# Shaping a nanobody against methylenetetrahydrofolate reductase

Our target is methylenetetrahydrofolate reductase from Leptospiraceae, an enzyme of folate metabolism, and the sequence here may represent just one domain. The site we are looking at combines helical surface with several loops, and offers a mixture of charged and greasy side chains.

Here is the target: MNQILLEVIPRDVQTLLSEVSFVKNNFSQISGINIPDLLRFETRSWVAASKIQNVFPNVIPHLRAIDFDLDHCGHIIEFLQKNSISSVVVIKGDPPTDMSQKVYPTTSIKLIKKLKKEMSSLKVYAAVDQYRSGIKDEFDYIEMKIDAGADGFLTQPFFDLRLIHIFTEKLRGKEVYIGISPVTNEKSQSYWESRNRAYFPRDFQLTMDWNVQFAKEVIDYCSKNHFNMYLMPIRIPLETYLRGIFK

And here is the starting nanobody: EVQLVESGGGLVQPGGSLRLSCAASGRTSGTDAMAWFRQAPGQEREFVAGIDVGTGTTLYADSVRGRFTNSRDNSKNTLYLQMNSLRAEDTAVYYCAAVEELFPGTVLDAEFYDYWGQGTLVTVSS

Here is the predicted structure of the unmutated complex.
Amino acid sequence: MNQILLEVIPRDVQTLLSEVSFVKNNFSQISGINIPDLLRFETRSWVAASKIQNVFPNVIPHLRAIDFDLDHCGHIIEFLQKNSISSVVVIKGDPPTDMSQKVYPTTSIKLIKKLKKEMSSLKVYAAVDQYRSGIKDEFDYIEMKIDAGADGFLTQPFFDLRLIHIFTEKLRGKEVYIGISPVTNEKSQSYWESRNRAYFPRDFQLTMDWNVQFAKEVIDYCSKNHFNMYLMPIRIPLETYLRGIFK
Amino acid sequence: EVQLVESGGGLVQPGGSLRLSCAASGRTSGTDAMAWFRQAPGQEREFVAGIDVGTGTTLYADSVRGRFTNSRDNSKNTLYLQMNSLRAEDTAVYYCAAVEELFPGTVLDAEFYDYWGQGTLVTVSS
Repeated sequence: MNQILLEVIPRDVQTLLSEVSFVKNNFSQISGINIPDLLRFETRSWVAASKIQNVFPNVIPHLRAIDFDLDHCGHIIEFLQKNSISSVVVIKGDPPTDMSQKVYPTTSIKLIKKLKKEMSSLKVYAAVDQYRSGIKDEFDYIEMKIDAGADGFLTQPFFDLRLIHIFTEKLRGKEVYIGISPVTNEKSQSYWESRNRAYFPRDFQLTMDWNVQFAKEVIDYCSKNHFNMYLMPIRIPLETYLRGIFK
Repeated sequence: EVQLVESGGGLVQPGGSLRLSCAASGRTSGTDAMAWFRQAPGQEREFVAGIDVGTGTTLYADSVRGRFTNSRDNSKNTLYLQMNSLRAEDTAVYYCAAVEELFPGTVLDAEFYDYWGQGTLVTVSS
């Protein structure tokens, strides 16, 4: 059975618990939660994961490699062990806009290696960014992450099933969470196009119905081809989106 | 819908102070961020100061850091901008903005704010 995660922003512990409990009680098709590490919030992704892991068996906090000094990162390893966090996603991370936190020359490759060395049973996922570079270059990065010990991957959101097919062809047999995000307004589309260089197909429409139908098509594809997926709803009525997909 | 109304603008001498207020009304629960932007004649809007509504964390443009203080009164749904040591280059229309869900890394970008006030003019002149 494929996993379907919901990405939930850890605004604060109380809000997080309320949203996660609502999802658990109303949408049994959501099998887990992935949690970005957003610097403008006090609640770090791994702290958030420790607070909700008794609600969902599959919780995946994001770790920003740039935030960790590999010579002095025992605290994160101890936290993961003490709280029995079994999975993480390692991303590079962007420097904070106001430079409010120290950054380190730690790459995602280096952090993946460190985590797998110190916690061999930890599942360490890596990021795929299908928009960052040429397809060949991205697959070279994927191979480097596999060599570093990555157990699987999470992608950036896709908006075109044809592009999903292209990437998943070379990812068969690997554990991959295919990302999708509903886009129902021009500002959201502008964000994905300008910040992530995301590709929107010619038949794309800024409607809930198009986005719900796309999600259903991706769910069907992932089920038939043994891929996992995650939903990244932002700037959207969450309950309406999930009901359109699952009810 | 969130409605934003600014007040407190006016004429002030260099070195003076003003306090701007932005009263928020409507559906203000669930707002991720509020911010002040300003626009001088012939220029694009620029970020001045922002606040994460949930944590109270504030961010400042380099040009105002140490002179301006951004704060929020949650009980009144009001954002304040205390402007001290005002300079001629601070002359602008000041806008309050809010957004329910802010995309990561876009706090400085006016494009990604959904709700805007009408603006209040601040003139710094002798």

Residues are numbered sequentially along each chain, without an antibody numbering scheme. Every structure and every effect on binding that follows is computed rather than measured.

At the outset, the binder's D32 in CDR1 and D52 in CDR2 pair with the target's R40. CDR3 supplies most of the other contacts, reaching the target's R11, I234 and R235 and a helical stretch that carries K187, Y191 and R195. Mutations are always in the binder, and each trial is compared with the best design so far, which we call the working design.

## Trial 1: F103->Y + P104->E

This pair of CDR3 mutations performs about level with the starting design in silico. The binder's F103 lies against the target's S188, Y191, I234 and R235. Tyrosine keeps that packing, touches W192 as well, and adds a hydrogen bond to S188. Next door, glutamate retains the proline's contact with the target's L38 and forms a salt bridge with R40. The extra contacts bring no clear predicted gain, so we keep the starting design.

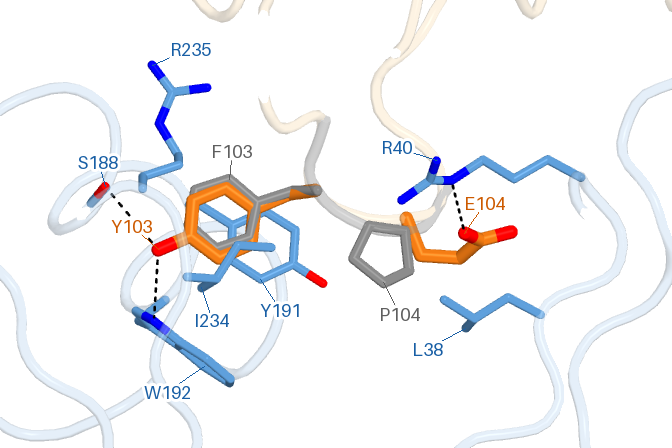
F103->Y + P104->E, with old side chains in gray, new ones in orange and target residues, including R40, S188 and Y191, in blue. Throughout, dashed lines are the polar contacts of just the one model drawn; the text counts only contacts that most of the models share.

## Trial 2: D52->Y + F103->Y + L108->F

Together, these three outperform the starting design in silico. In CDR2, position 52 trades its salt bridge with the target's R40 for packing against it, plausibly because an aromatic ring suits arginine's flat guanidinium group. In CDR3, Y103 again hydrogen bonds to the target's S188, and F108 rests on T97 as the leucine did. The binder's D32 also gains contact with the target's F41, and L102 a backbone hydrogen bond to R40. We cannot divide the credit, and all three mutations enter the working design.

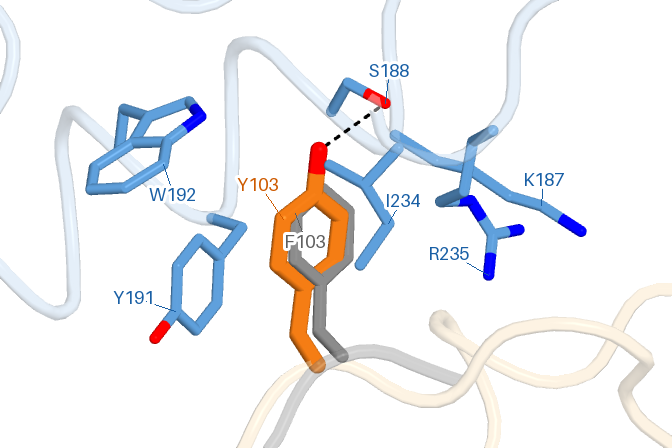
F103->Y among the target's K187, S188, Y191, W192, I234 and R235.

## Trial 3: G105->S

Serine at this CDR3 position makes essentially no difference in silico. It preserves the glycine's backbone hydrogen bond to the target's R195 and adds a hydrogen bond to D94, while the binder's D32 loses its packing on F41. There seems to be room for a small side chain, with no net reward. We keep glycine.

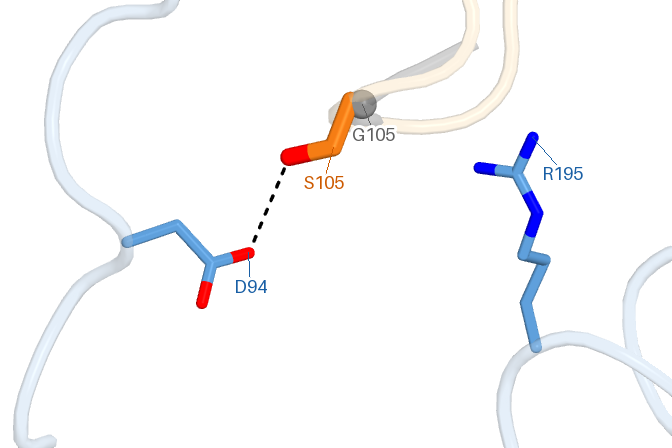
G105->S near the target's D94 and R195.

## Trial 4: T106->N

The asparagine variant underperforms the working design in silico by a wide margin. The binder's T106, in CDR3, leans on the target's Y191, and after the mutation the complex can no longer be modelled reliably. Perhaps threonine's branched shape and methyl group suit that ring, or the loop, better than a polar amide does. Threonine stays.

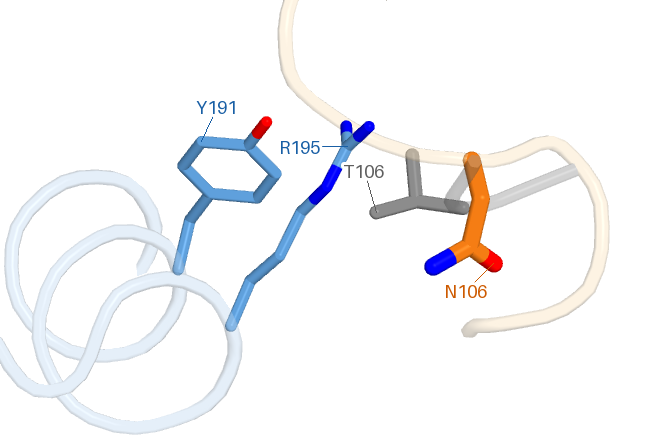
T106->N beside the target's Y191 and R195.

## Trial 5: E100->N + P104->V

In silico, this combination underperforms severely. The original CDR3 residues make only glancing contacts, E100 with the target's R11 and P104 with L38, Y191 and R195, yet the variant has no dependable binding arrangement. Such light contacts do not explain the result. A change in loop shape is possible, but we cannot single out either mutation, and neither is kept.

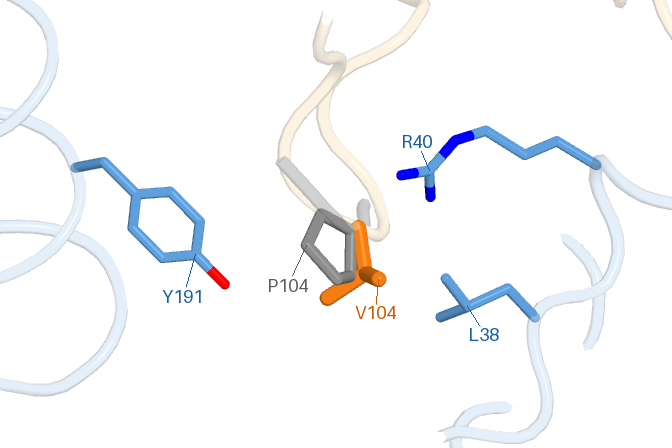
P104->V near the target's L38, R40 and Y191, with the variant laid onto the earlier design's pose.

## Trial 6: L102->I + T106->M + F108->Y

These three CDR3 mutations underperform the working design in silico. The binder's L102 lies against the target's R40 and hydrogen bonds to it through the backbone, whereas isoleucine only grazes R40 and I234. M106 still meets the target's Y191 and Y108 still meets T97, but the binder's D109 loses its salt bridge with R195. Branching nearer the backbone may fit poorly at 102, although any of the three could contribute. We discard the set.

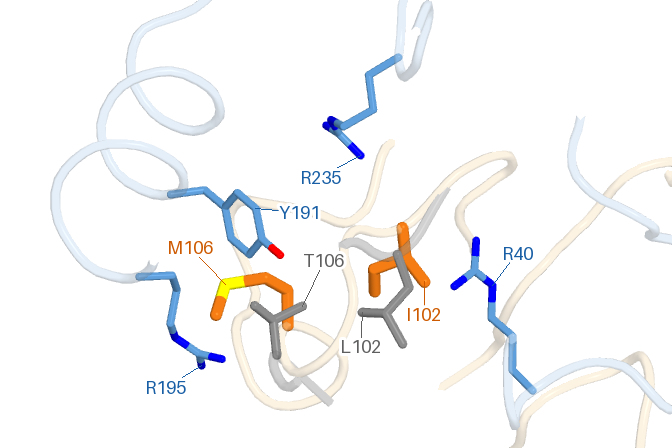
L102->I + T106->M with the target's R40, Y191, R195 and R235.

## Trial 7: E101->L

Leucine here outperforms the working design in silico. That may surprise you, because the binder's E101, in CDR3, forms a salt bridge with the target's R11 and a hydrogen bond to the backbone of R235. Leucine gives up both, and the binder's D32 also loses its salt bridge with R11.

In return, L101 packs against the target's I9 and R11, while keeping the packing on I234 and R235 and its own backbone hydrogen bond to R235. Two isoleucines and the hydrocarbon stems of two arginines make a fairly greasy recess, which probably suits leucine better than a charge that must shed water. We carry L101 forward.

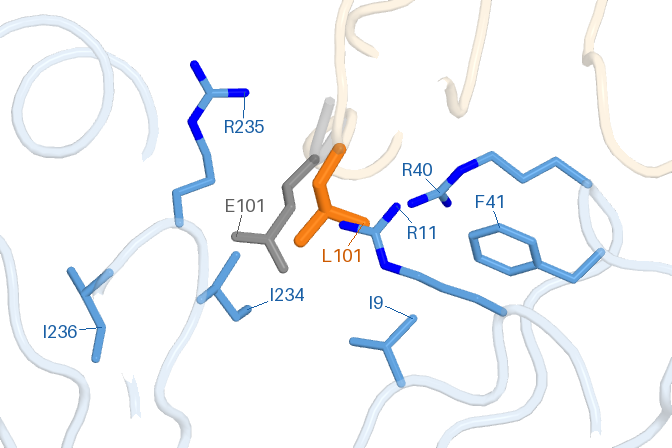
E101->L amid the target's I9, R11, F41, I234 and R235.

## Trial 8: L59->T

With threonine at this CDR2 position, the design underperforms in silico. The binder's L59 spans the target's T97 and D98, and the shorter side chain scarcely reaches T97. Elsewhere, the binder's L102 stops packing on R40, and E111 loses a hydrogen bond to the target's S190. Leucine's reach may help seat the nanobody, and we retain it.

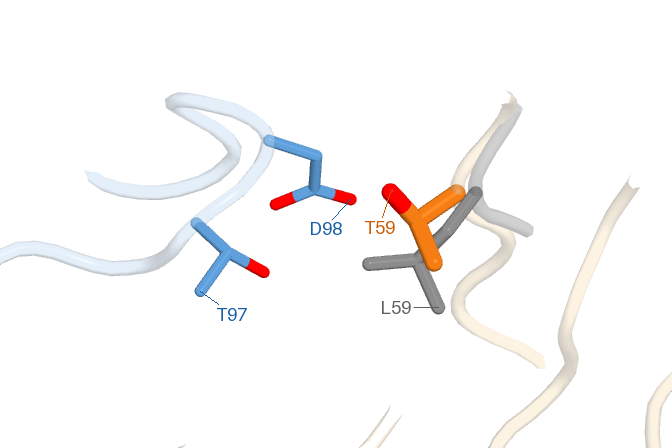
L59->T opposite the target's T97 and D98.

## Trial 9: G30->R + V99->I

This pair outperforms the working design in silico. In CDR1, R30 keeps the glycine's backbone hydrogen bond to the target's R11 and adds packing against it, despite bringing two positive charges close together. In CDR3, V99 only brushes the target's R235, and isoleucine makes no lasting target contact.

The binder's L101 gains packing on the target's F41, while E111 loses its bond to S190 and D114 its salt bridge to R235. The added packing may outweigh those losses, but neither mutation is tested alone. Both join the working design.

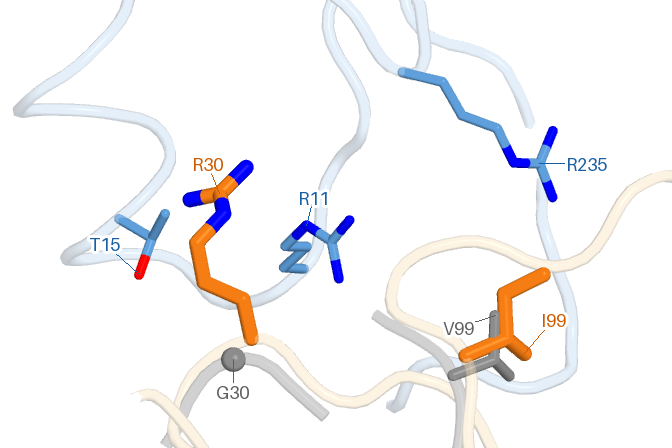
G30->R + V99->I with the target's R11, T15 and R235.

## Trial 10: L101->T

Threonine underperforms leucine in silico. It hydrogen bonds to the target's R11, packs on I234 and R235 and keeps the backbone bond to R235, but no longer reaches I9 or F41. The binder's D32 and D114 regain salt bridges, while R30 and E100 lose their backbone bonds to R11. As with glutamate, polar contacts seem a poor substitute for filling this recess with hydrocarbon. Leucine stays.

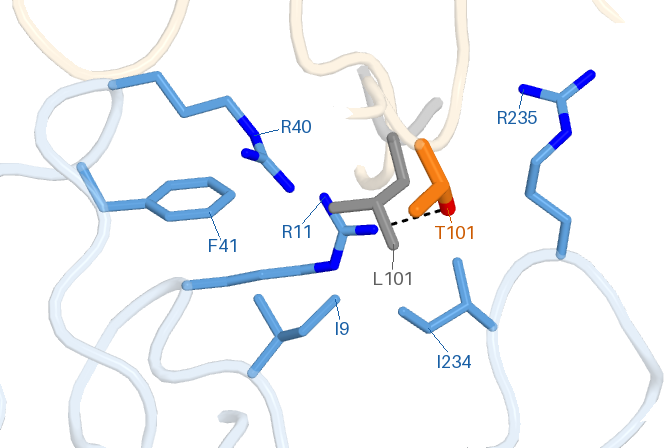
L101->T among the target's I9, R11, F41, I234 and R235.

## Trial 11: D114->Y

Here the variant underperforms heavily in silico. The binder's D114, near the end of CDR3, forms a salt bridge with the target's K187, and with tyrosine no trustworthy complex emerges. Losing the charge pair, adding bulk, or both could be responsible. We keep aspartate.

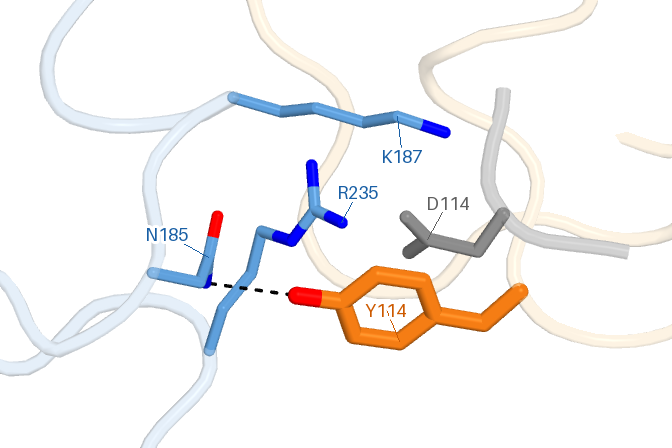
D114->Y near the target's N185, K187 and R235.

## Trial 12: Y52->V

Valine in this CDR2 position underperforms sharply in silico. The binder's Y52 lies against the target's R40, and without it the placement of the nanobody becomes uncertain. Valine offers neither a broad ring nor the original aspartate's salt bridge, which may leave it with little hold on that arginine. Tyrosine remains.

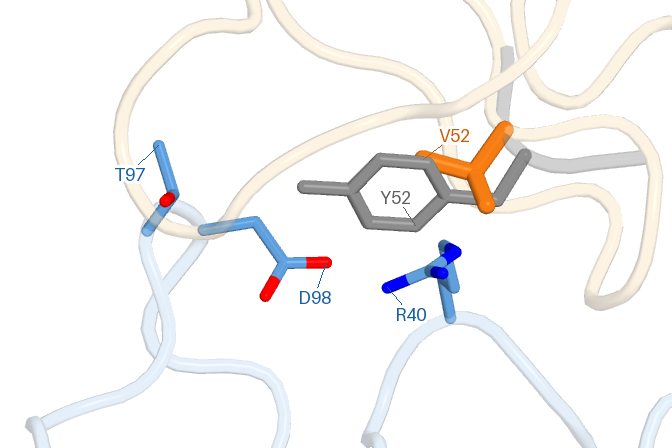
Y52->V with the target's R40, T97 and D98.

## Trial 13: P104->I + G105->Q + T106->D

Rewriting these consecutive CDR3 residues gives a design that greatly underperforms in silico. Beforehand, P104 and T106 rest on the target's Y191, and the backbone of G105 hydrogen bonds to R195. Afterwards there is no reliable model in which to read contacts. The result echoes the earlier trials with a branched residue at 104 or a more polar one at 106, but isolates no cause. None is kept.

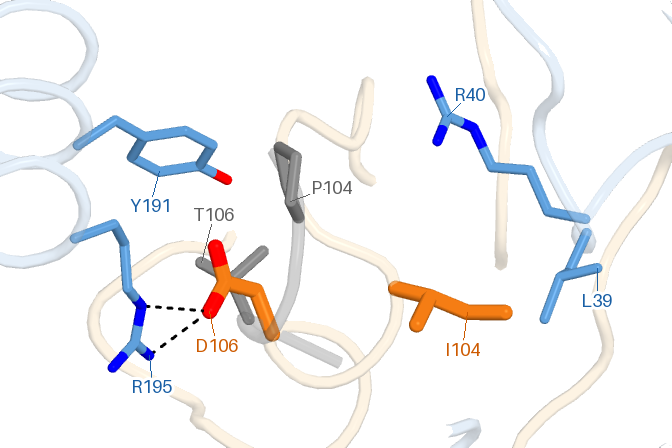
P104->I + T106->D near the target's L39, R40, Y191 and R195.

## Trial 14: P104->E

On its own, this mutation outperforms the working design in silico. Where the binder's proline packs on the target's Y191, glutamate forms a salt bridge with R40 and backbone hydrogen bonds with Y191 and R195. The charge complements R40, and removing the proline ring may let the backbone settle against the helix.

Recall that the same mutation, paired with F103->Y, brought no clear change to the starting design. Its value may depend on the mutations gathered since. We carry E104 forward.

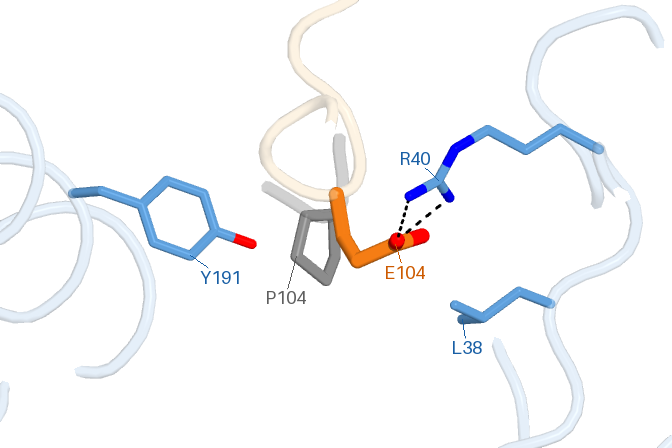
P104->E beside the target's L38, R40 and Y191.

## Trial 15: Y52->E

Glutamate underperforms tyrosine dramatically in silico. You might expect an acid to pair with the target's R40, as the original aspartate did, but E52 merely packs against it. The binder's T55 also loses contact with the target's E42. The longer acid may be badly placed for a salt bridge while lacking tyrosine's flat face. We keep Y52.

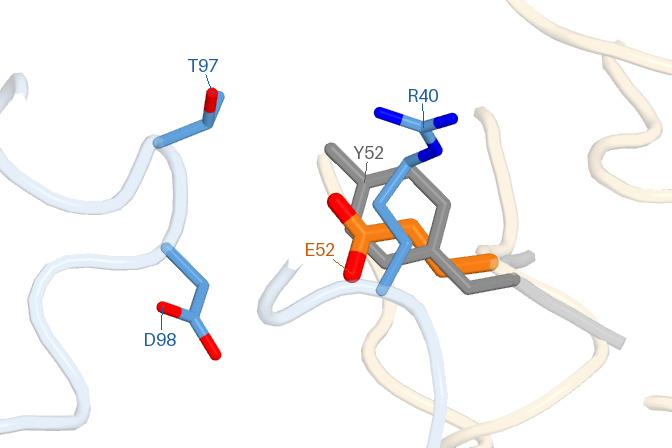
Y52->E with the target's R40, T97 and D98.

## Trial 16: G54->N

This CDR2 variant roughly matches the working design in silico. The binder's G54 only skims the target's R40 and E42, whereas asparagine hydrogen bonds to the backbone of R11 and E42 and packs on F41. The contacts do not explain why no gain follows, and glycine stays.

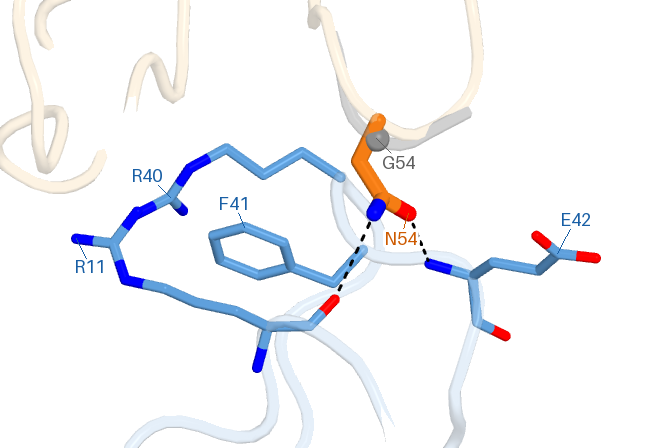
G54->N near the target's R11, R40, F41 and E42.

## The resulting design

The best design overall comes from trial 14 and carries G30->R + D52->Y + V99->I + E101->L + F103->Y + P104->E + L108->F. It far outperforms the starting nanobody in silico, and its interface is predicted with confidence. In that model, the binder's R30 also forms a salt bridge with the target's E19.

Its sequence is: EVQLVESGGGLVQPGGSLRLSCAASGRTSRTDAMAWFRQAPGQEREFVAGIYVGTGTTLYADSVRGRFTNSRDNSKNTLYLQMNSLRAEDTAVYYCAAIELLYEGTVFDAEFYDYWGQGTLVTVSS

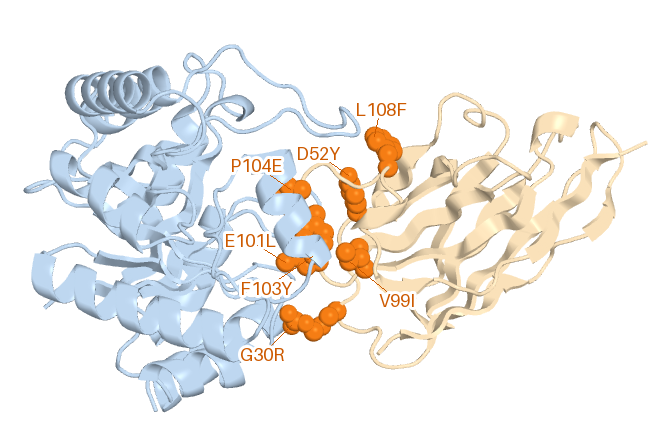
The whole final complex, with the target in pale blue, the binder in pale orange and side chains that differ from the start as orange spheres.

## What this target wants from a binder

The predictions favor surrounding the target's R40 with a mixture of packing and charge: tyrosine at binder position 52, leucine at 102, and acids at 32 and 104. In the recess formed by the target's I9, F41, I234 and R235, they favor leucine at 101 over glutamate or threonine.

Along the target's helix, the preferred design places threonine at 106 against Y191, a backbone hydrogen bond from 105 and an aspartate at 109 against R195, and an aspartate at 114 against K187. Leucine at 59 supplies the reach to the target's T97 and D98. R30, I99, Y103 and F108 belong to favored combinations, though their individual worth is unresolved.

The predictions argue against valine or glutamate at 52, threonine at 59, asparagine at 106 and tyrosine at 114, and they suggest caution with several simultaneous changes in the middle of CDR3. Extra hydrogen bonds at 54 or 105 bring no clear computed benefit. Although this site is rich in arginine, an acid is not favored everywhere, and the models reward a side chain whose shape fits its position as well as its charge.